# An antibody Fv against a DHHA1 domain-containing protein

Our target was a DHHA1 domain-containing protein from Verrucomicrobiota.

Target sequence: MVAVFFEELPDGKVRVSMRSKNEKVNVCAICEKFGGGGHVLAAGARVRGTLAEVEKKVLEEVRDIVGRNS

Starting antibody, numbered sequentially along each chain: VH: QVQLVQSGAEVKKPGSSVKVSCKASGGSSSNYAISWVRQAPGQGLEWMGGIIVKFGTANYAQKFQGRVTITADESTSTAYMELSSLRSEDTAVYYCARESKSVRIGDDLTLYIPTIWGQGTTVTVSS VL: QSALTQPASVSASPGQSITISCTGTSSDVDIDLGVSWYQQHPGKAPKLLIFDFDFRASGVSHRFSGSKSGNTASLTISGLQAEDEADYYCASFDSNRNPVFGTGTKVTVL

This is the structural model for those sequences.
């Protein structure tokens, strides 16, 4: 359904990248909630926090959306 | 701190098979993908295939379909690539590479970019 | 020919800037899914420089920057130094979302 990738950045941020093969899971809309954007099937955001904090916040949103569309 | 360590160099005869291992250390998550990329002498990088360890399902480049088998052992954090029916043009350095920390939700087989690379394994095919 | 085309070679003197292009030339490649850049010194594994068009990987010099315009991504190396002499590859994705590498560019520092 969705793949989410995390890369730590300088200055206490994490780059979040998302990929989906299913337009019903609009990863651009998800990333916009975190100040990012992109393509409906490939998007990203820079999210302030530690890797663990960002992972938790982002995956909660993704799981909620995937659960609604499964 | 994740490092990928590959098995040593191999010299093979045409028609045989080679199996290269790739062990991850310093990290321990099954929710990631390992890609295999080769490079013939003086040539560019060529993606061969990849596996999402959690699902055990591999994707292969069309060129290698039927000759390459990619597997993973979650318990040892080791991925394997086996290439059969070797020819002289299979002489190359074979790299394993892992994507950034990732989480997949559902059974999506989407791969991401290789970020952490092994040291490479030289395979020489000669008669 | 690869679906991601790069110039075969680029050369410049120390201190100059160079730009390496990476163009999607096939319907099977969609660079809108992201472009990354790798540096490879002889005998070494590739090293990730840039991902998602313009994000610099950890520990990579600010002399390396990426951009995208239309169907072309670019890597710029400013303040060229001797250690920048290497092969450079872009990468993106095919229609099945599998990685695809560009043709590679040899950078020579004069």
């Amino acid at each position: 359904m969705v793949a989410v990738f995390f890369e730590e950045l300088p200055d206490g941020k994490v780059r979040v990248s998302m990929r989906s093969k299913n337009e019903k899971v609009n990863v651009c809309a998800i990333c916009e909630k975190f100040g990012g954007g992109g393509h409906v099937l490939a998007a990203g955001a820079r999210v302030r926090g530690t890797l663990a904090e960002v992972e938790k916040k982002v995956l909660e949103e993704v799981r909620d959306i995937v659960g609604r569309n499964s | 701190q994740v490092q990928l360590v590959q098995s040593g160099a191999e010299v093979k005869k045409p028609g045989s098979s080679v199996k290269v291992s790739c062990k991850a250390s310093g990290g321990s998550s099954s929710n990631y993908a390992i890609s295999w990329v080769r490079q013939a002498p003086g040539q560019g990088l060529e993606w061969m295939g990849g596996i999402i360890v959690k699902f055990g399902t591999a994707n292969y480049a069309q060129k290698f379909q039927g000759r390459v088998t990619i597997t993973a052992d979650e318990s040892t954090s080791t991925a394997y690539m086996e290439l059969s029916s070797l020819r002289s043009e299979d002489t190359a350095v074979y790299y394993c590479a892992r994507e950034s920390k990732s989480v997949r939700i559902g059974d999506d087989l989407t791969l991401y970019i290789p970020t952490i690379w092994g040291q490479g394994t030289t395979v020489t095919v000669s008669s | 020919q690869s679906a991601l085309t790069q110039p075969a070679s680029v050369s410049a003197s120390p201190g100059q800037s160079i730009t390496i292009s990476c163009t999607g030339t096939s319907s099977d490649v969609d660079i809108d899914l992201g472009v990354s850049w790798y540096q490879q010194h002889p005998g070494k594994a590739p090293k990730l420089l840039i991902f998602d068009f313009d994000f610099r990987a950890s520990g990579v010099s600010h002399r390396f920057s990426g951009s995208k315009s239309g169907n072309t991504a670019s890597l710029t190396i400013s303040g060229l130094q001797a250690e920048d002499e290497a092969d450079y590859y872009c990468a993106s994705f095919d229609s099945n979302r599998n990685p695809v590498f560009g043709t590679g560019t040899k950078v020579t520092v004069l």

All structures and binding effects here were computed, and only experiments could confirm them.

## CDR-H3 and its light-chain neighbors

We began with threonine in place of heavy-chain Ile105, in CDR-H3. The isoleucine made backbone hydrogen bonds with the target's Met1 and Val2 and rested against Val62, on a helix. This mutant looked like a worse predicted binder than the parent sequence, our best design so far. It had no reliable pose, but plausibly a hydroxyl was unwelcome on that nonpolar surface.

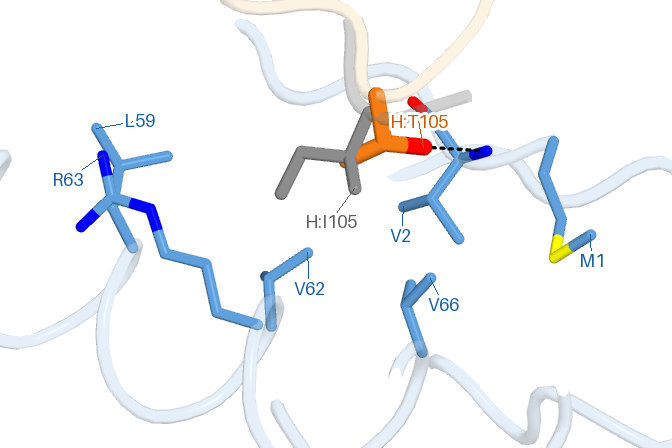
Threonine in place of heavy-chain Ile105 near target Met1, Val2 and Val62, with the old side chain gray, the new one orange and target residues blue. Each close-up shows one of several predicted models, with close polar atoms joined by dashes; only those that persist from model to model count as bonds in the text.

Next came methionine in place of heavy-chain Glu99, which lay against the target's Phe5. Relative to the parent sequence, the swap seemed to leave predicted complex formation unaffected, and it was dropped. Methionine made no lasting contact and the pose shifted. Heavy-chain Arg98 gained a salt bridge with target Glu8, while heavy-chain Ser100 traded its hydrogen bond with target Glu7 for one to the Phe6 backbone. Gains and losses may have cancelled.

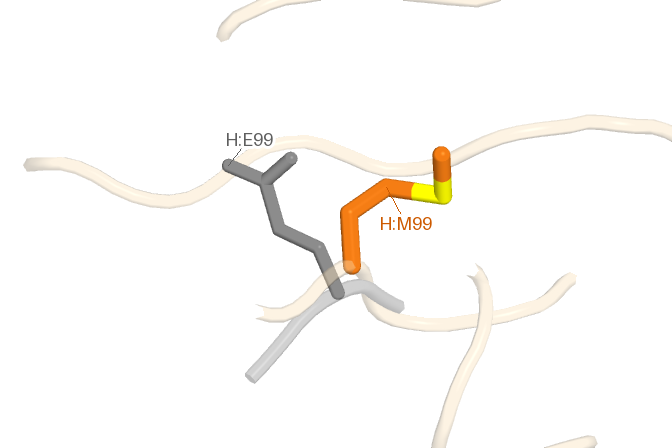
Methionine in place of heavy-chain Glu99, with the old binder laid onto the new pose and no target residue close enough to draw.

Then we had three heavy-chain swaps together: leucine in place of Glu99, leucine in place of Arg104 and isoleucine in place of Leu109. Glu99 touched target Phe5, Arg104 touched Ala3, and Leu109 had no steady partner. No effect on affinity was expected, so the parent sequence stayed. Of the new residues, only Leu104 held onto the target, at Met1 and Ala3. The pose shifted much as before, again exchanging some contacts for others.

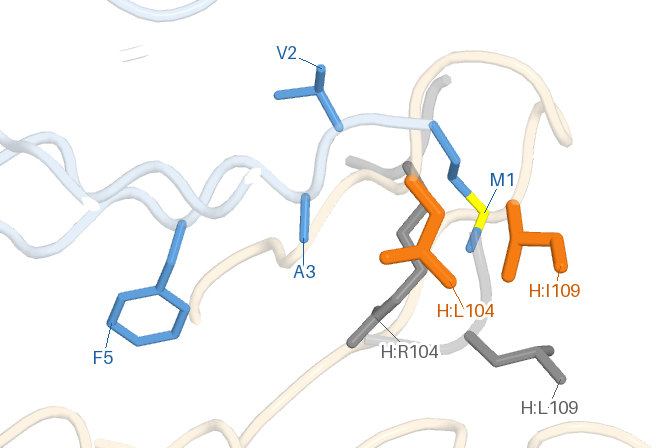
Leucine in place of heavy-chain Arg104 and isoleucine in place of Leu109, with target Met1, Val2, Ala3 and Phe5.

Another mutant combined histidine in place of heavy-chain Ile105 with glycine in place of both light-chain Phe55 and Asn96. Ile105 sat by target Val62, Phe55 in CDR-L2 leaned on Arg15, and Asn96 in CDR-L3 made no regular contact. The model made this a worse binder than the parent sequence. No convincing pose emerged. A polar ring at 105 or the missing ring at 55 could have hurt, but we could not separate the swaps.

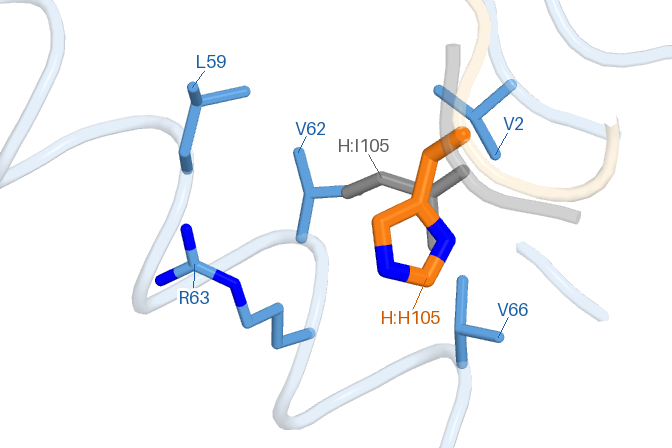
Histidine in place of heavy-chain Ile105, with target Val2, Leu59, Val62, Arg63 and Val66.

We moved to phenylalanine in place of heavy-chain Tyr112, aspartate in place of light-chain Phe55 and leucine in place of light-chain Arg97. The tyrosine touched target Phe5, Ser17 and Arg19 and hydrogen-bonded to Ser17. Phe55 met Arg15, while Arg97 bonded to the Ser20 backbone and lay against Lys21. Relative to the parent sequence, the trio was predicted to disfavor complex formation. The pose was uncertain, though losing the hydrogen-bonding groups at 112 and 97 may have contributed.

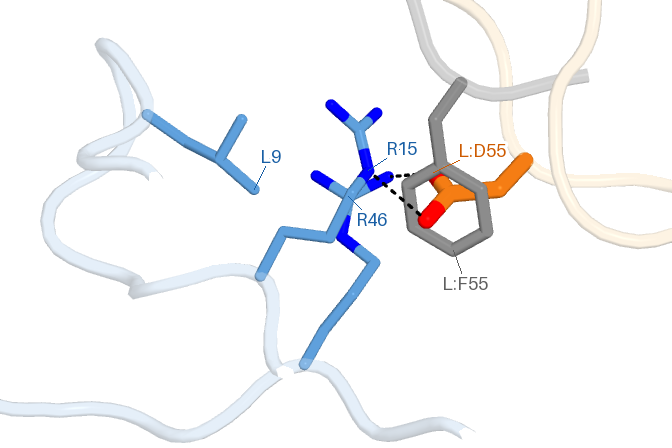
Aspartate in place of light-chain Phe55, with target Leu9, Arg15 and Arg46.

The next mutant put leucine in place of Val103, methionine in place of Leu109 and serine in place of Tyr112, all in the heavy chain. Val103 paired its backbone with target Val4 and touched Leu59, Leu109 had no stable contact, and Tyr112 spanned Phe5, Ser17 and Arg19. The computed effect on affinity was detrimental. With no trustworthy pose, we could only suspect the lost aromatic ring or valine's replacement by a residue less inclined to form a strand.

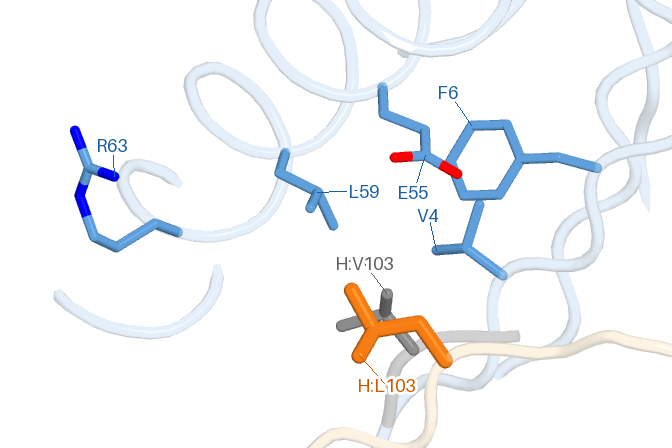
Leucine in place of heavy-chain Val103, with target Val4, Phe6, Glu55, Leu59 and Arg63.

Then came proline in place of heavy-chain Lys101, valine in place of heavy-chain Ile105 and methionine in place of light-chain Phe55. The lysine paired its backbone with target Phe6 and formed a salt bridge with Glu55. Ile105 met Met1, Val2 and Val62, and Phe55 met Arg15. This mutant looked like a far better binder in the predictions and became the parent sequence.

The pose shifted, bringing in the salt bridge between heavy-chain Arg98 and target Glu8. Pro101 gave up the Glu55 salt bridge but kept the backbone bond and nestled against Phe6 and Leu51. Val105 stayed paired with Val2 and touched Val62, Arg63 and Val66, while Met55 lay against Arg19. Proline may have stiffened the loop along the target's strand, and valine offered roughly threonine's shape without the hydroxyl. No swap could be credited alone.

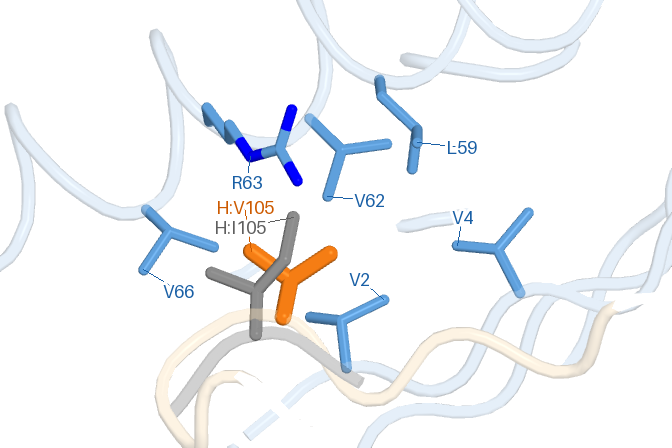
Valine in place of heavy-chain Ile105, with target Val2, Val4, Leu59, Val62, Arg63 and Val66.

## Around the target's Phe5 and Glu7

In CDR-L2, we looked at lysine in place of light-chain Ser58, whose backbone hydrogen-bonded to target Glu7. Relative to the new parent sequence, lysine seemed to disfavor the modelled complex. It touched Leu9 and Arg15, and the bond to Glu7 was gone. Bringing a positive charge beside an arginine probably added to the cost.

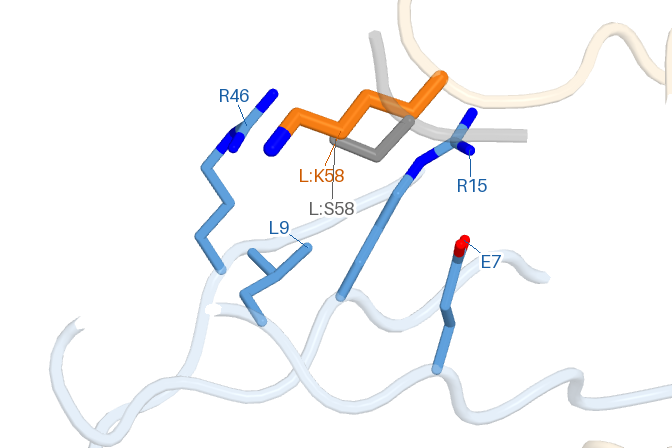
Lysine in place of light-chain Ser58, with target Glu7, Leu9, Arg15 and Arg46.

Back in CDR-H3, we had glycine in place of heavy-chain Ser100, which touched target Phe5 and hydrogen-bonded to the Phe6 backbone. The predicted effect on affinity was strongly detrimental. The complex could not be placed with confidence. Glycine has no hydroxyl and loosens a backbone, so it may have both removed an anchor and unsettled the loop.

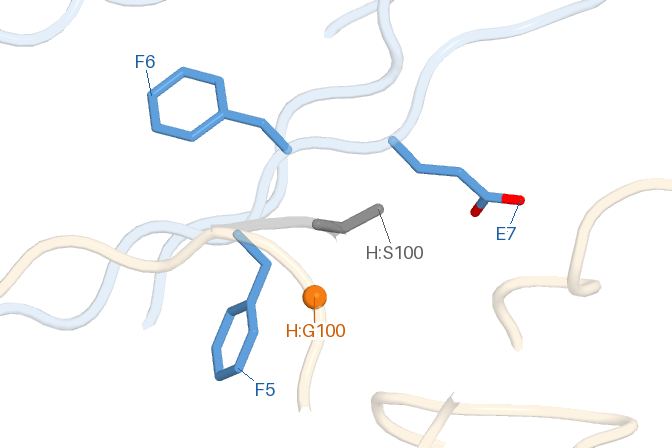
Glycine in place of heavy-chain Ser100, with target Phe5, Phe6 and Glu7.

Two positions along came leucine in place of heavy-chain Ser102, which only grazed target Val4 and Phe5. The leucine mutant looked like a better predicted binder and took over as the parent sequence. Leu102 settled against Phe5, and its neighbor Val103 gained contact with target Phe6. A medium-sized nonpolar side chain likely covered the Phe5 ring in a way serine could not.

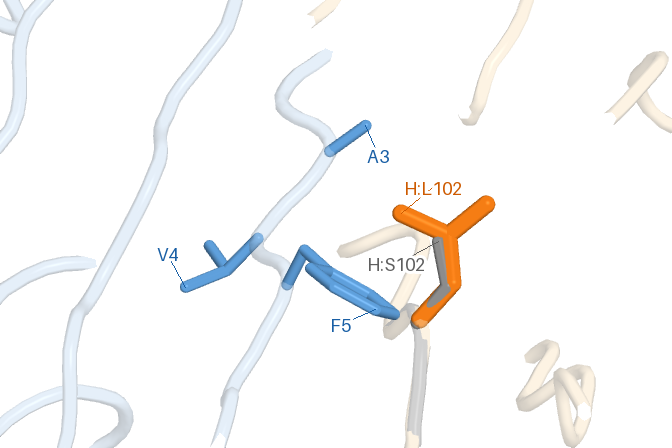
Leucine in place of heavy-chain Ser102, with target Ala3, Val4 and Phe5.

We then saw leucine in place of heavy-chain Glu99 on its own. By now the glutamate had no persistent contact with the target. Relative to the parent sequence, the swap was predicted to favor complex formation, and it was carried forward. Leucine made no steady contact either, so the contacts did not explain the gain. The same swap had been part of a neutral mutant earlier, suggesting that its value depended on the surrounding sequence.

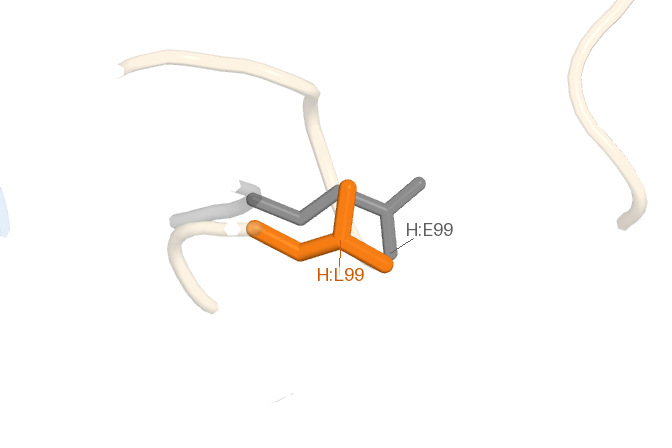
Leucine in place of heavy-chain Glu99, with no target residue close enough to draw.

Near the end of CDR-H3 came tyrosine in place of heavy-chain Thr115, which just brushed target Phe5 and Glu7. The expected effect on affinity was beneficial, and this mutant became the parent sequence. Tyr115 lay against Glu7 and hydrogen-bonded to it. Light-chain Leu48 also gained contact with target Phe5, as did light-chain Ser58 with Arg15. The longer side chain apparently carried a hydroxyl across a gap that threonine could not span.

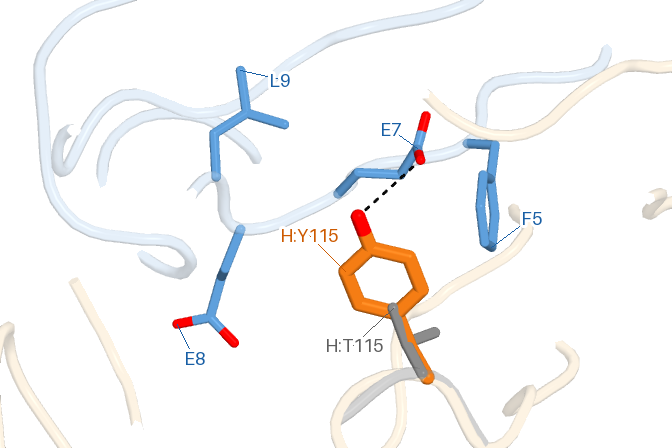
Tyrosine in place of heavy-chain Thr115, with target Phe5, Glu7, Glu8 and Leu9.

## The target's Arg19 and its N-terminal strand

Our next mutant had asparagine in place of light-chain Asp54, a CDR-L2 residue that formed a salt bridge with target Arg19. It looked like neither a better nor a worse binder in the model, and the parent sequence stood. Asparagine still hydrogen-bonded to Arg19, and light-chain Asp52 picked up the salt bridge, which probably compensated.

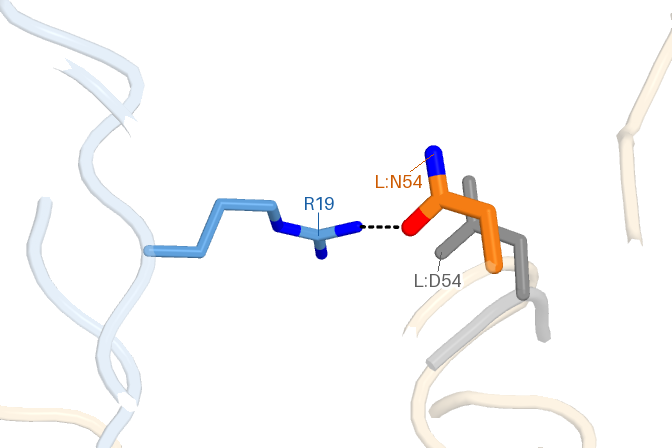
Asparagine in place of light-chain Asp54, with target Arg19.

We returned to the heavy chain with phenylalanine in place of Leu102, which rested on target Phe5. Relative to the parent sequence, the swap seemed to disfavor computed complex formation. The ring reached Ala3 as well as Phe5, but light-chain Arg56 lost its backbone hydrogen bond to target Arg15. The bulkier, stiffer side chain may have disturbed the fit elsewhere.

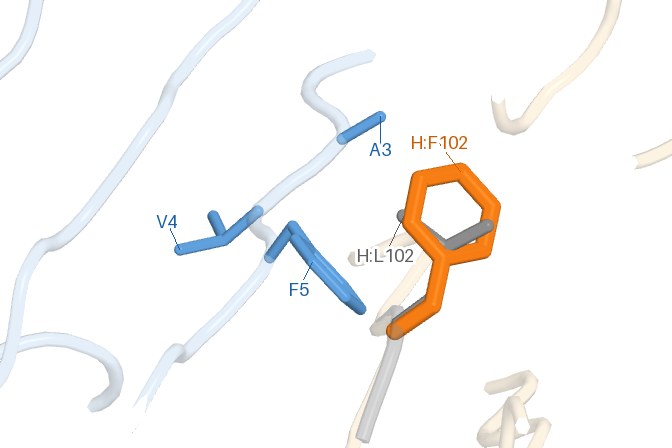
Phenylalanine in place of heavy-chain Leu102, with target Ala3, Val4 and Phe5.

Then we had threonine in place of heavy-chain Asp107, which scarcely reached target Met1. No effect on affinity was expected, and the aspartate stayed. Threonine made no lasting contact, consistent with a peripheral position that contributed little.

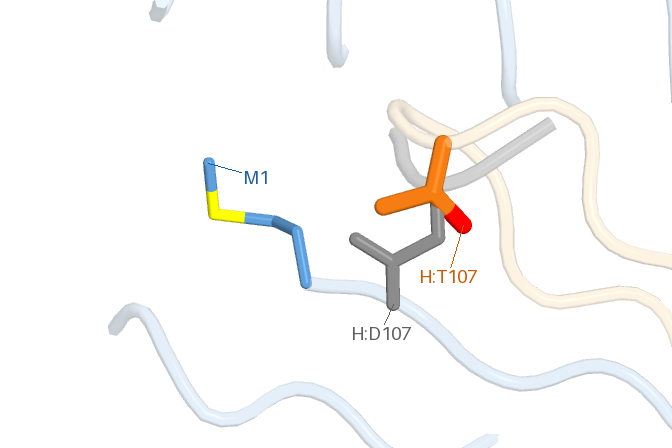
Threonine in place of heavy-chain Asp107, with target Met1.

Glycine in place of heavy-chain Ser100 came up again, now in the updated parent sequence, where serine still touched target Phe5 and bonded to the Phe6 backbone. The mutant looked like a far worse predicted binder. This time there was a pose to inspect, and glycine only skimmed Phe5 and Phe6. Heavy-chain Tyr115 switched its hydrogen bond from target Glu7 to the Glu8 backbone, and light-chain Arg56 lost its bond to Arg15. That supported the idea that serine held the surrounding interface in position.

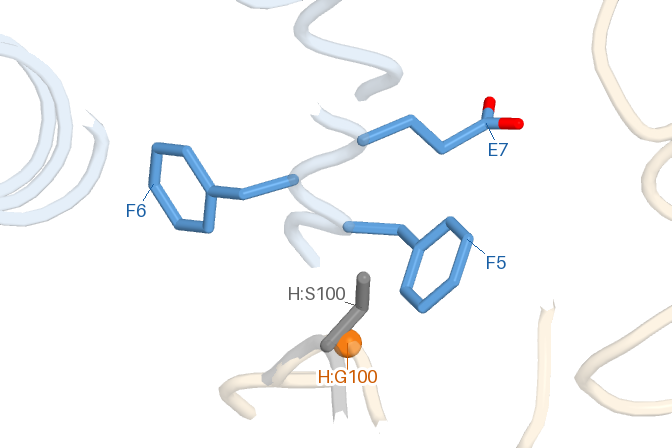
Glycine in place of heavy-chain Ser100, with target Phe5, Phe6 and Glu7.

Another mutant put glutamine in place of both heavy-chain Ser100 and Leu102, and isoleucine in place of light-chain Phe51, in the framework. All three originals touched target Phe5, and serine also bonded to the Phe6 backbone. Relative to the parent sequence, the combination was predicted to disfavor complex formation. The replacements all still met Phe5, but Gln100 hydrogen-bonded to Glu8 instead of Phe6, and light-chain Leu48 lost touch with Phe5. The displaced anchor or a more polar setting for Phe5 could have been responsible, though the swaps were not separated.

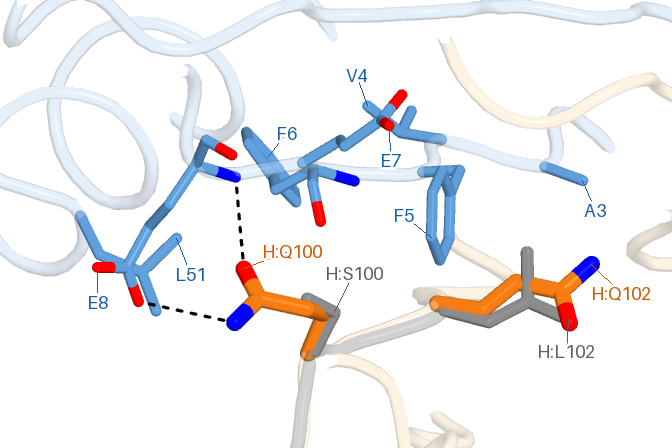
Glutamine in place of heavy-chain Ser100 and Leu102, with target Ala3 through Glu8 and Leu51.

## What this target wanted from a binder

The best design overall carried heavy-chain Leu99, Pro101, Leu102, Val105 and Tyr115, with light-chain Met55. It had a confidently modelled interface and was predicted to bind far better than the starting antibody.

Its sequence: VH: QVQLVQSGAEVKKPGSSVKVSCKASGGSSSNYAISWVRQAPGQGLEWMGGIIVKFGTANYAQKFQGRVTITADESTSTAYMELSSLRSEDTAVYYCARLSPLVRVGDDLTLYIPYIWGQGTTVTVSS VL: QSALTQPASVSASPGQSITISCTGTSSDVDIDLGVSWYQQHPGKAPKLLIFDFDMRASGVSHRFSGSKSGNTASLTISGLQAEDEADYYCASFDSNRNPVFGTGTKVTVL

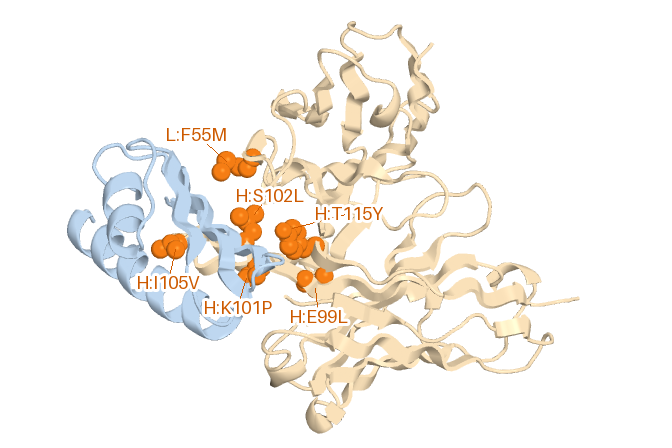
The whole final complex, with the target pale blue, the binder pale orange and side chains that differ from the start shown as orange spheres.

The predictions favored a CDR-H3 running along the target's N-terminal strand, with heavy-chain 101, 103 and 105 pairing backbones with Phe6, Val4 and Val2. Compact nonpolar side chains suited these positions, facing the helical residues Leu51, Leu59, Val62 and Val66, although proline at 101 and valine at 105 were only seen together.

They also favored a largely nonpolar cover for target Phe5, from heavy-chain Leu102 and Ile113 and light-chain Leu48 and Phe51. Polar partners belonged nearby: heavy-chain Ser100 for the target's Phe6 backbone, Tyr115 for Glu7 and Arg98 for Glu8. Target Arg19 accepted a salt bridge from either light-chain Asp54 or Asp52. Leucine at heavy-chain 99 helped without an evident contact.

Above all, the predictions argued against glycine at heavy-chain 100. They also disfavored threonine at heavy-chain 105, phenylalanine at heavy-chain 102 and lysine at light-chain 58, beside the target's Arg15.